The target is the FMN reductase (NADH) RutF from Pseudomonadota.

Target sequence: MTGPAKPQMASDAFRLGMRRLAGAVCLVTTSENRQDAGLVATAVSSVSAEPPTLLVCVNRSASAWPVIERFGVFCVSVLGHAALPLVGQFSAPDRRDERFSTGSWQRLGGGAPVPEGALAVFDCAVAQIVPWHSHAIILGAVREVTLTEGADVPLLYMDRGFHRLAALPA

Starting antibody Fv, with its heavy chain (HC) and light chain (LC) each numbered sequentially: VH: QVQLVQSGAEVKKPGASVKVSCKASGYTFTDYDMHWVRQAPGQGLEWMGRIVPDSGITRYAPRLQDRVTMTRDTSTSTVYMELSSLRSEDTAVYYCARYLGVPSSGFYWGQGTTVTVSS VL: DVVMTQSPLSLPVTLGQPASISCKSSQSLLFDWGIIWLNWFQQRPGQSPRRLIYEASNRDSGVPDRFSGSGSGTDFTLKISRVEAEDVGVYYCMQNLQSPFTFGQGTRLEIK

This is the structural model for those sequences.
């Protein structure tokens, strides 16, 4: 039996499969003594309504990871379509030290910066961290929720591209 | 439609400065970065730097950072690139290009501005 | 600086035949979120450049499907399945992972 039997084939199929899973684009932000950090994420999920709990999966190489781990607070901002430029600001590696220098920001009780105009913002305290290879699953106890009313629609990521949500025809 | 319209051709002597403008339309000017790329005759493309129009923050190619300055005027949606202490090697077509760090976002180029440096 | 190396630098092609251009980066262009920070540009004679491909393999808006890109890490390829007369020009790969952004030397495609 000549064995191509390599993890590489399963890993390629996994990546292709995950590309079909549409995700709402979120911004995860934190701050330690006014040292702000953040990342763009789609691996965000509700866990429980009572108590209000979400999760986010974070690559431990992200600059925000050590801040979240040490300081124990973060915000999750659900981004609308109008926030696409902000996603660029946080996705580009060469912009890392400029991420909070443009745009309109406010701070919630945990101290993390949040972008104005997000559809929803969850102010969280870390409840549990589950490390897994390159990543960590972070359970967040939600302490405050802010909602923005308006015409904006969720920003989605699928198949290496950004999309806006459209309602199905009535 | 996204349009980037650059100022006209310039002829300069060594040691002078040149300031090229790039006027943007068809999008929200402050939402996207403006890059400058030049191309010497018969040569390839060289990235010179970029400016973030909202904040004015710049990043320049290290080889040029002592001589290049990028500015913007948000009221006219215009970006400027100034290159000082010109040499004959600076003879090139200078392009502005709009891009943001989201790979799927459009990459749009101005028509180019020819700068000729000759004694 | 990330060095981008293209081959061939000159590519004469018969109309209707395929063309292939290689680009190699001095370091991996794969980064967070699985994004590959590699682009392909076309510059027709006398014109500004135009992006064809982003993230190594995604066609930009309005780019014909005869153009395709592939590769990951450090080795990338642009293919034209059937060359047309309008494809004459210079093709550049570019990395935008880190400043300074850098281009390959260019591949001049000509019809023989």

All structures and binding effects described here are computed rather than measured.

## Candidate 1: HC G101F

With HC G101F, predicted binding stays about level. The CDR-H3 glycine only grazes target Gly88, Ser91 and Ala92, and phenylalanine merely brushes Gly88 and Ala92. The ring apparently finds little to pack against, and the starting design remains the current lead.

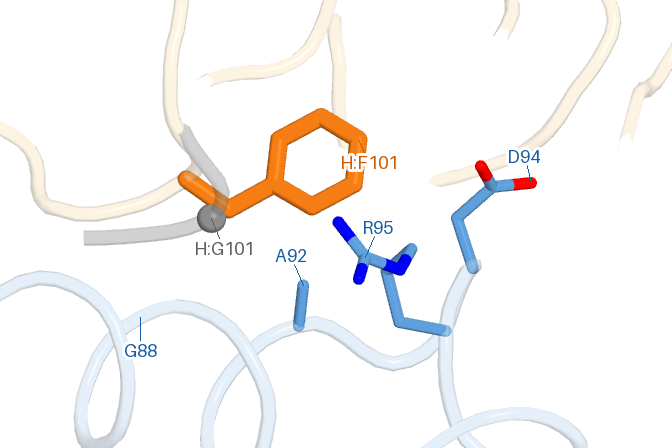
HC G101F near target Gly88, Ala92, Asp94 and Arg95, with the old residue in gray, the new in orange and the target's in blue. In every panel, a dashed line is a polar contact in that particular model; the text counts only contacts that most of the models share.

## Candidate 2: LC N58E

What LC N58E produces is tighter predicted binding. The CDR-L2 asparagine scarcely reaches target Arg160, whereas glutamate lies against it and forms salt bridges with both it and target Arg19. This charge pairing seems to outweigh some lost packing by LC Trp33 and Trp37. The candidate becomes the current lead.

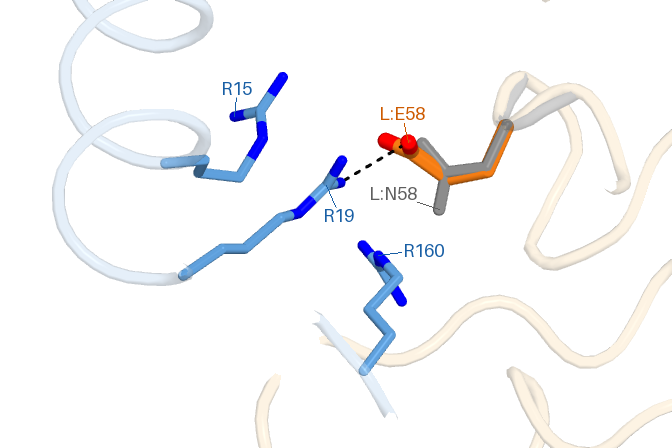
LC N58E near target Arg15, Arg19 and Arg160, with the old binder superimposed on the new pose.

## Candidate 3: HC L100N

We turn to HC L100N, which is predicted to impair binding. The CDR-H3 leucine rests against target Leu84, Gly88 and Phe162, while asparagine only skims Pro85, Gly88 and Arg95. A polar amide probably suits this nonpolar patch poorly, and leucine is retained.

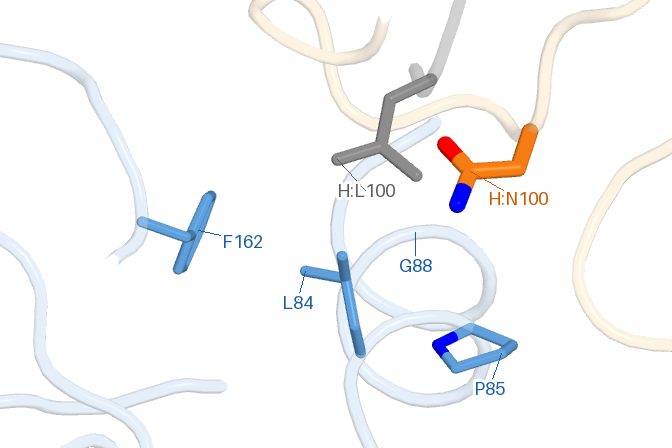
HC L100N beside target Leu84, Pro85, Gly88 and Phe162.

## Candidate 4: HC D54Y/LC F101Y

With HC D54Y/LC F101Y in place, the antibody is expected to bind better. In CDR-H2, HC Tyr54 keeps the aspartate's contact with target Pro85 and adds Thr102. In CDR-L3, LC Tyr101 preserves the packing against target Asp94 and adds a hydrogen bond that phenylalanine's side chain cannot make. Either mutation could be responsible, and both enter the current lead.

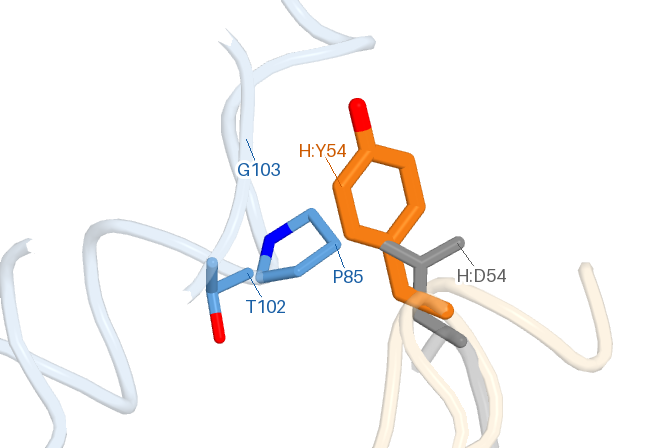
HC D54Y beside target Pro85, Thr102 and Gly103.

## Candidate 5: HC Y54M/LC S99M

The predicted effect of HC Y54M/LC S99M on affinity is strongly detrimental. In the current lead, HC Tyr54 contacts target Pro85 and Thr102, and LC Ser99 in CDR-L3 hydrogen-bonds to target Asp94. Methionine would replace that bond poorly, but the candidate cannot be placed reliably on the target, so the cause is uncertain. Neither mutation is kept.

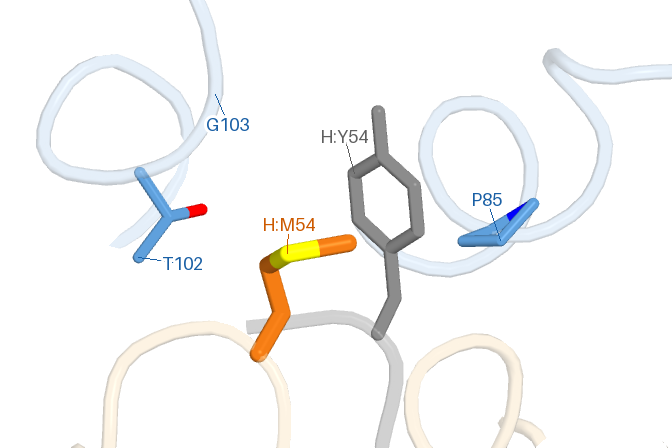
HC Y54M with target Pro85, Thr102 and Gly103.

## Candidate 6: LC F31S

After LC F31S, computed binding holds roughly steady. The CDR-L1 phenylalanine sits against target Pro93, which serine hardly reaches. The ring appears dispensable, perhaps because LC Trp37 and Leu97 also cover that proline. The current lead is unchanged.

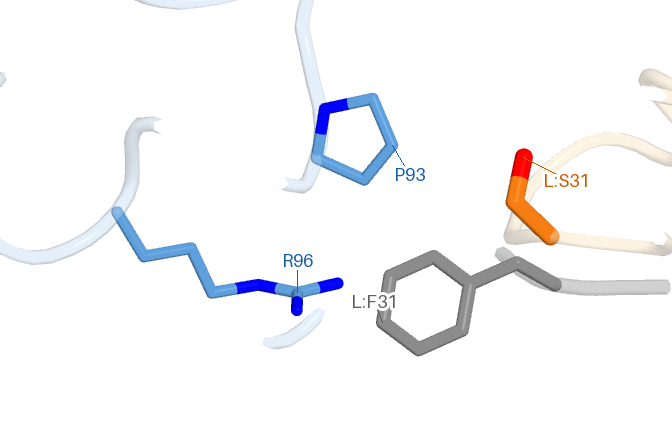
LC F31S near target Pro93 and Arg96.

## Candidate 7: LC Y101H

LC Y101H yields much weaker predicted binding. Tyrosine offers target Asp94 both packing and a hydrogen bond, and the shorter histidine may be unable to do the same. With no dependable model of the new complex, this remains conjecture. Tyrosine stays.

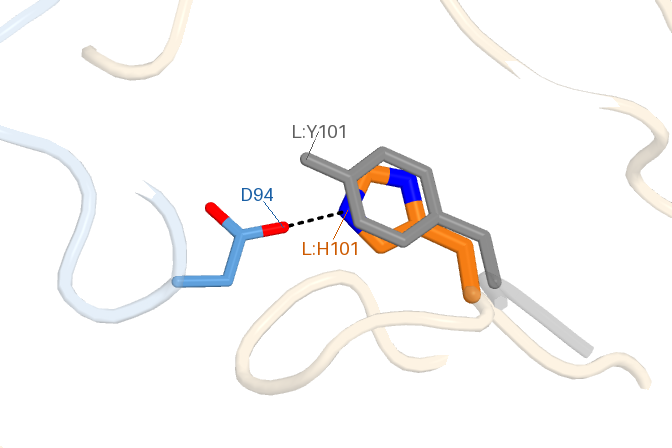
LC Y101H with target Asp94.

## Candidate 8: HC R59K/V102Y

Consider HC R59K/V102Y, which severely harms modelled binding. HC Arg59 in CDR-H2 forms salt bridges with target Asp97 and Glu98 and hydrogen-bonds to the Asp94 backbone, while HC Val102 in CDR-H3 meets target Phe162. Lysine might thin that network, or tyrosine might crowd its site, but the resulting pose is too uncertain to say. The pair is set aside.

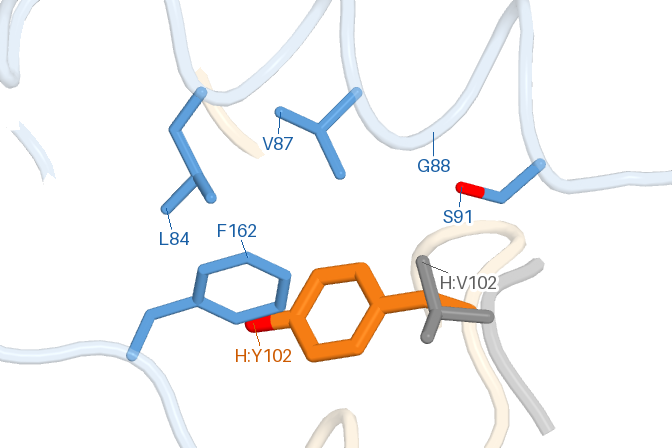
HC V102Y with target Leu84, Val87, Gly88, Ser91 and Phe162.

## Candidate 9: HC L100F/LC W33D

Carrying HC L100F/LC W33D, the antibody is predicted to bind far better. HC Phe100 covers target Leu84 and Gly88, as leucine did. In CDR-L1, LC Trp33 lay against target Leu39, Val58, Asn59 and Ala62, whereas aspartate only grazes Asn59 and Ser91. The neighbouring LC Asp32 gains a backbone hydrogen bond to target Ser61.

Phenylalanine may fill its patch better, or removing tryptophan may let CDR-L1 settle, though the contacts alone do not explain so large a gain. Both mutations join the current lead.

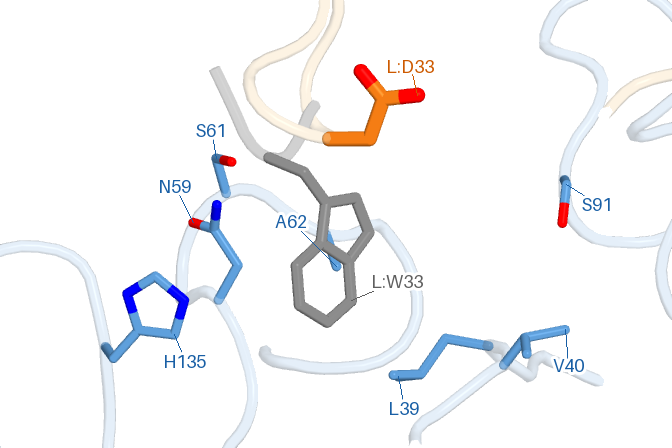
LC W33D near target Leu39, Asn59, Ser61, Ala62 and Ser91.

## Candidate 10: HC D31I/R50N

The expected effect of HC D31I/R50N on affinity is highly unfavourable. In CDR-H1, HC Ile31 touches target Leu84 just as aspartate did. In CDR-H2, HC Arg50 formed a salt bridge with target Glu98 and lay against Arg95 despite their like charges, while asparagine makes no lasting contact. HC Arg59 also trades its salt bridge with target Asp97 for one with Asp94. Losing HC Arg50 is the likelier cause, although it is not isolated. Neither mutation is kept.

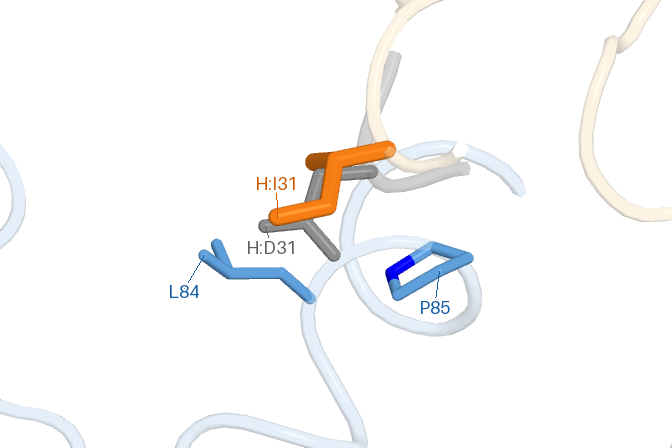
HC D31I beside target Leu84 and Pro85.

## Candidate 11: HC F100V/LC E58N

With HC F100V/LC E58N, predicted binding falls sharply. The smaller HC Val100 reaches target Gly88 but no longer Leu84, and LC Asn58 forfeits the salt bridges to target Arg19 and Arg160. Candidate 2 suggests that the LC reversion contributes, while the valine's share is unknown. The current lead stands.

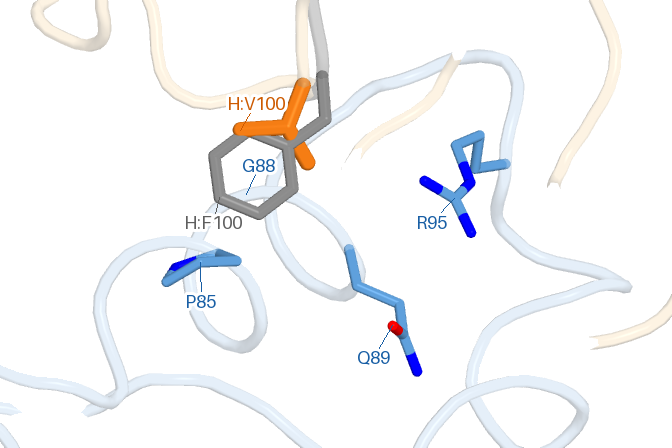
HC F100V near target Pro85, Gly88, Gln89 and Arg95, with the old binder superimposed on the new pose.

## Candidate 12: HC R59H/S104I

What HC R59H/S104I produces is far weaker computed binding. HC His59 offers a hydrogen bond to target Glu98 in place of arginine's salt bridges and backbone bond. In CDR-H3, HC Ile104 still rests on target Arg160 but loses serine's hydrogen bonds to Tyr157 and the Arg160 backbone. These polar losses probably outweigh the contacts gained elsewhere, and the pair is dropped.

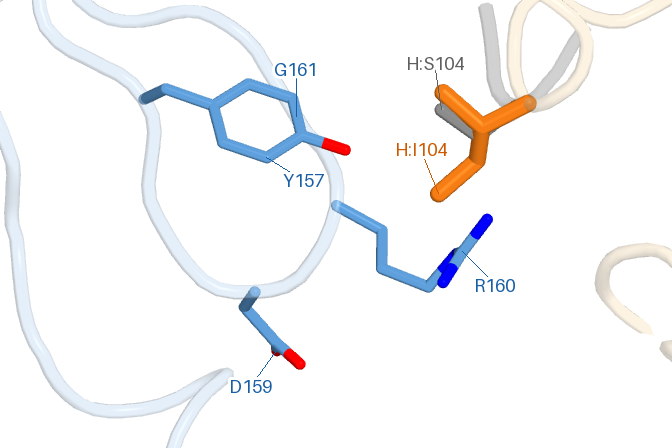
HC S104I beside target Tyr157, Asp159, Arg160 and Gly161.

## Candidate 13: HC D31Y/R59K

We turn to HC D31Y/R59K, which leaves predicted binding about the same. HC Tyr31 extends the aspartate's packing from target Leu84 to His81, Ala82 and Pro85, and hydrogen-bonds to His81. HC Lys59 keeps the bond to the target Asp94 backbone but loses the salt bridges, and HC Ser104 releases target Tyr157. Gains and losses may cancel. Lysine's tolerance here hints that HC V102Y contributed to the decline of candidate 8. The current lead is retained.

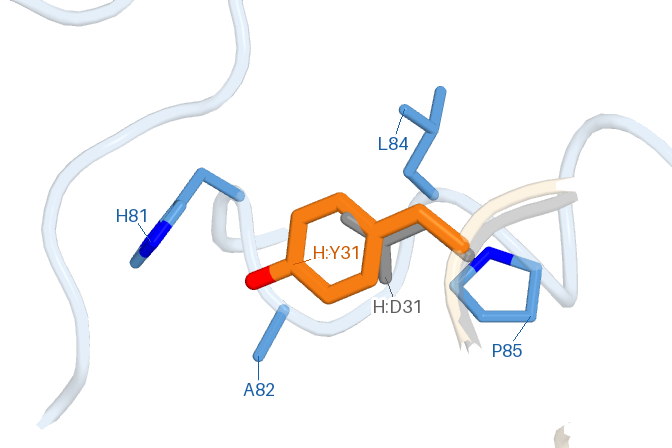
HC D31Y beside target His81, Ala82, Leu84 and Pro85.

## Candidate 14: HC Y54Q

With HC Y54Q in place, the antibody is expected to bind about equally well. Tyrosine in the current lead lies against only target Pro85, and glutamine does likewise, so an aromatic ring seems unnecessary here. The mutation is not carried forward.

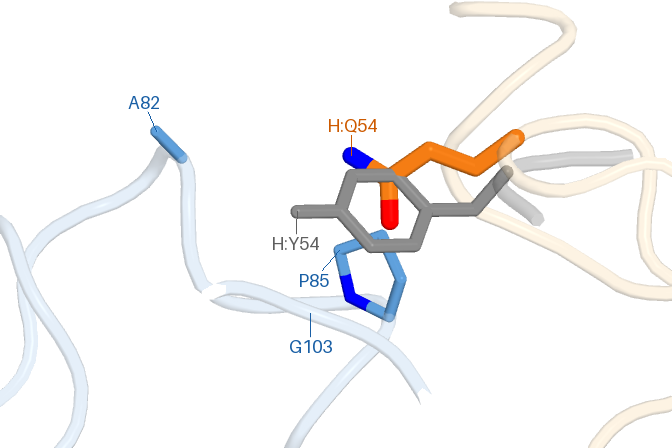
HC Y54Q near target Ala82, Pro85 and Gly103.

## Candidate 15: HC S104I/LC D32Q

The modelled effect of HC S104I/LC D32Q on affinity is severely detrimental. HC Ile104 again loses the hydrogen bonds to target Tyr157 and Arg160. LC Gln32 keeps the backbone bond to target Ser61 but gives up aspartate's contact with Ala62 and its salt bridge with Arg96. Both candidates containing HC S104I fare poorly, which implicates that mutation without isolating it. The current lead stands.

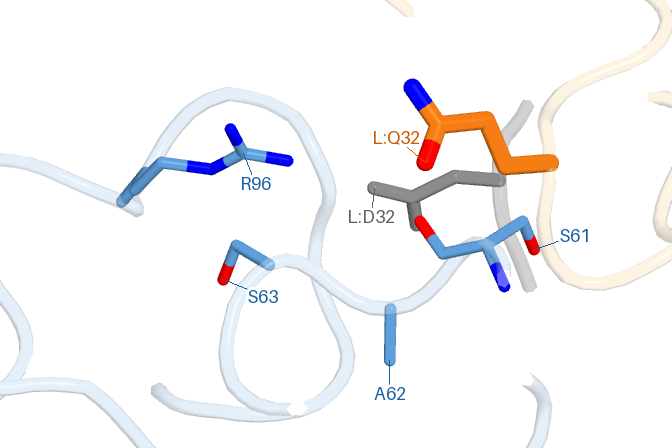
LC D32Q beside target Ser61, Ala62, Ser63 and Arg96.

## The final design and the preferences of RutF

The best design overall is candidate 9, which carries HC D54Y/L100F and LC W33D/N58E/F101Y and is predicted to bind far better than the starting antibody.

Final sequence: VH: QVQLVQSGAEVKKPGASVKVSCKASGYTFTDYDMHWVRQAPGQGLEWMGRIVPYSGITRYAPRLQDRVTMTRDTSTSTVYMELSSLRSEDTAVYYCARYFGVPSSGFYWGQGTTVTVSS VL: DVVMTQSPLSLPVTLGQPASISCKSSQSLLFDDGIIWLNWFQQRPGQSPRRLIYEASERDSGVPDRFSGSGSGTDFTLKISRVEAEDVGVYYCMQNLQSPYTFGQGTRLEIK

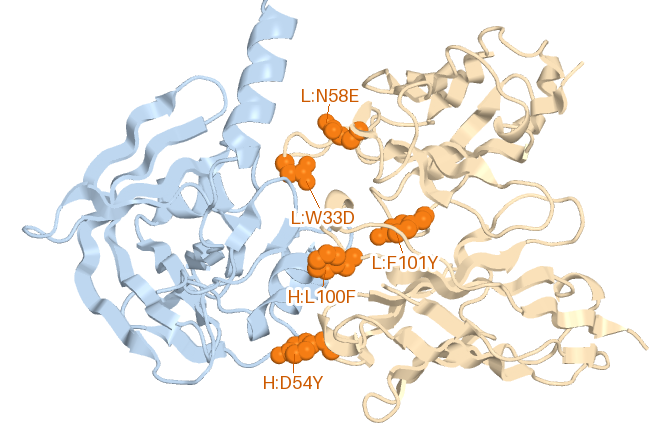
The final complex, with the target in pale blue, the antibody in pale orange and the side chains that differ from the start as orange spheres.

On the evidence of single mutations, the predictions favour glutamate at LC 58 to pair with target Arg19 and Arg160, tyrosine at LC 101 to engage target Asp94, and a large nonpolar side chain at HC 100 against target Leu84 and Gly88. Paired mutations more tentatively support arginines at HC 50 and 59 facing the acidic target residues Asp97 and Glu98, hydrogen-bonding serines at HC 104 and LC 99, aspartate at LC 32 opposite target Arg96, and aspartate over tryptophan at LC 33. LC 31 tolerates serine, and HC 54 tolerates glutamine.

The predictions disfavour asparagine at HC 100 and histidine at LC 101. Less certainly, they argue against added bulk at HC 102, nonpolar replacements for those serines, and removing salt bridges without compensation.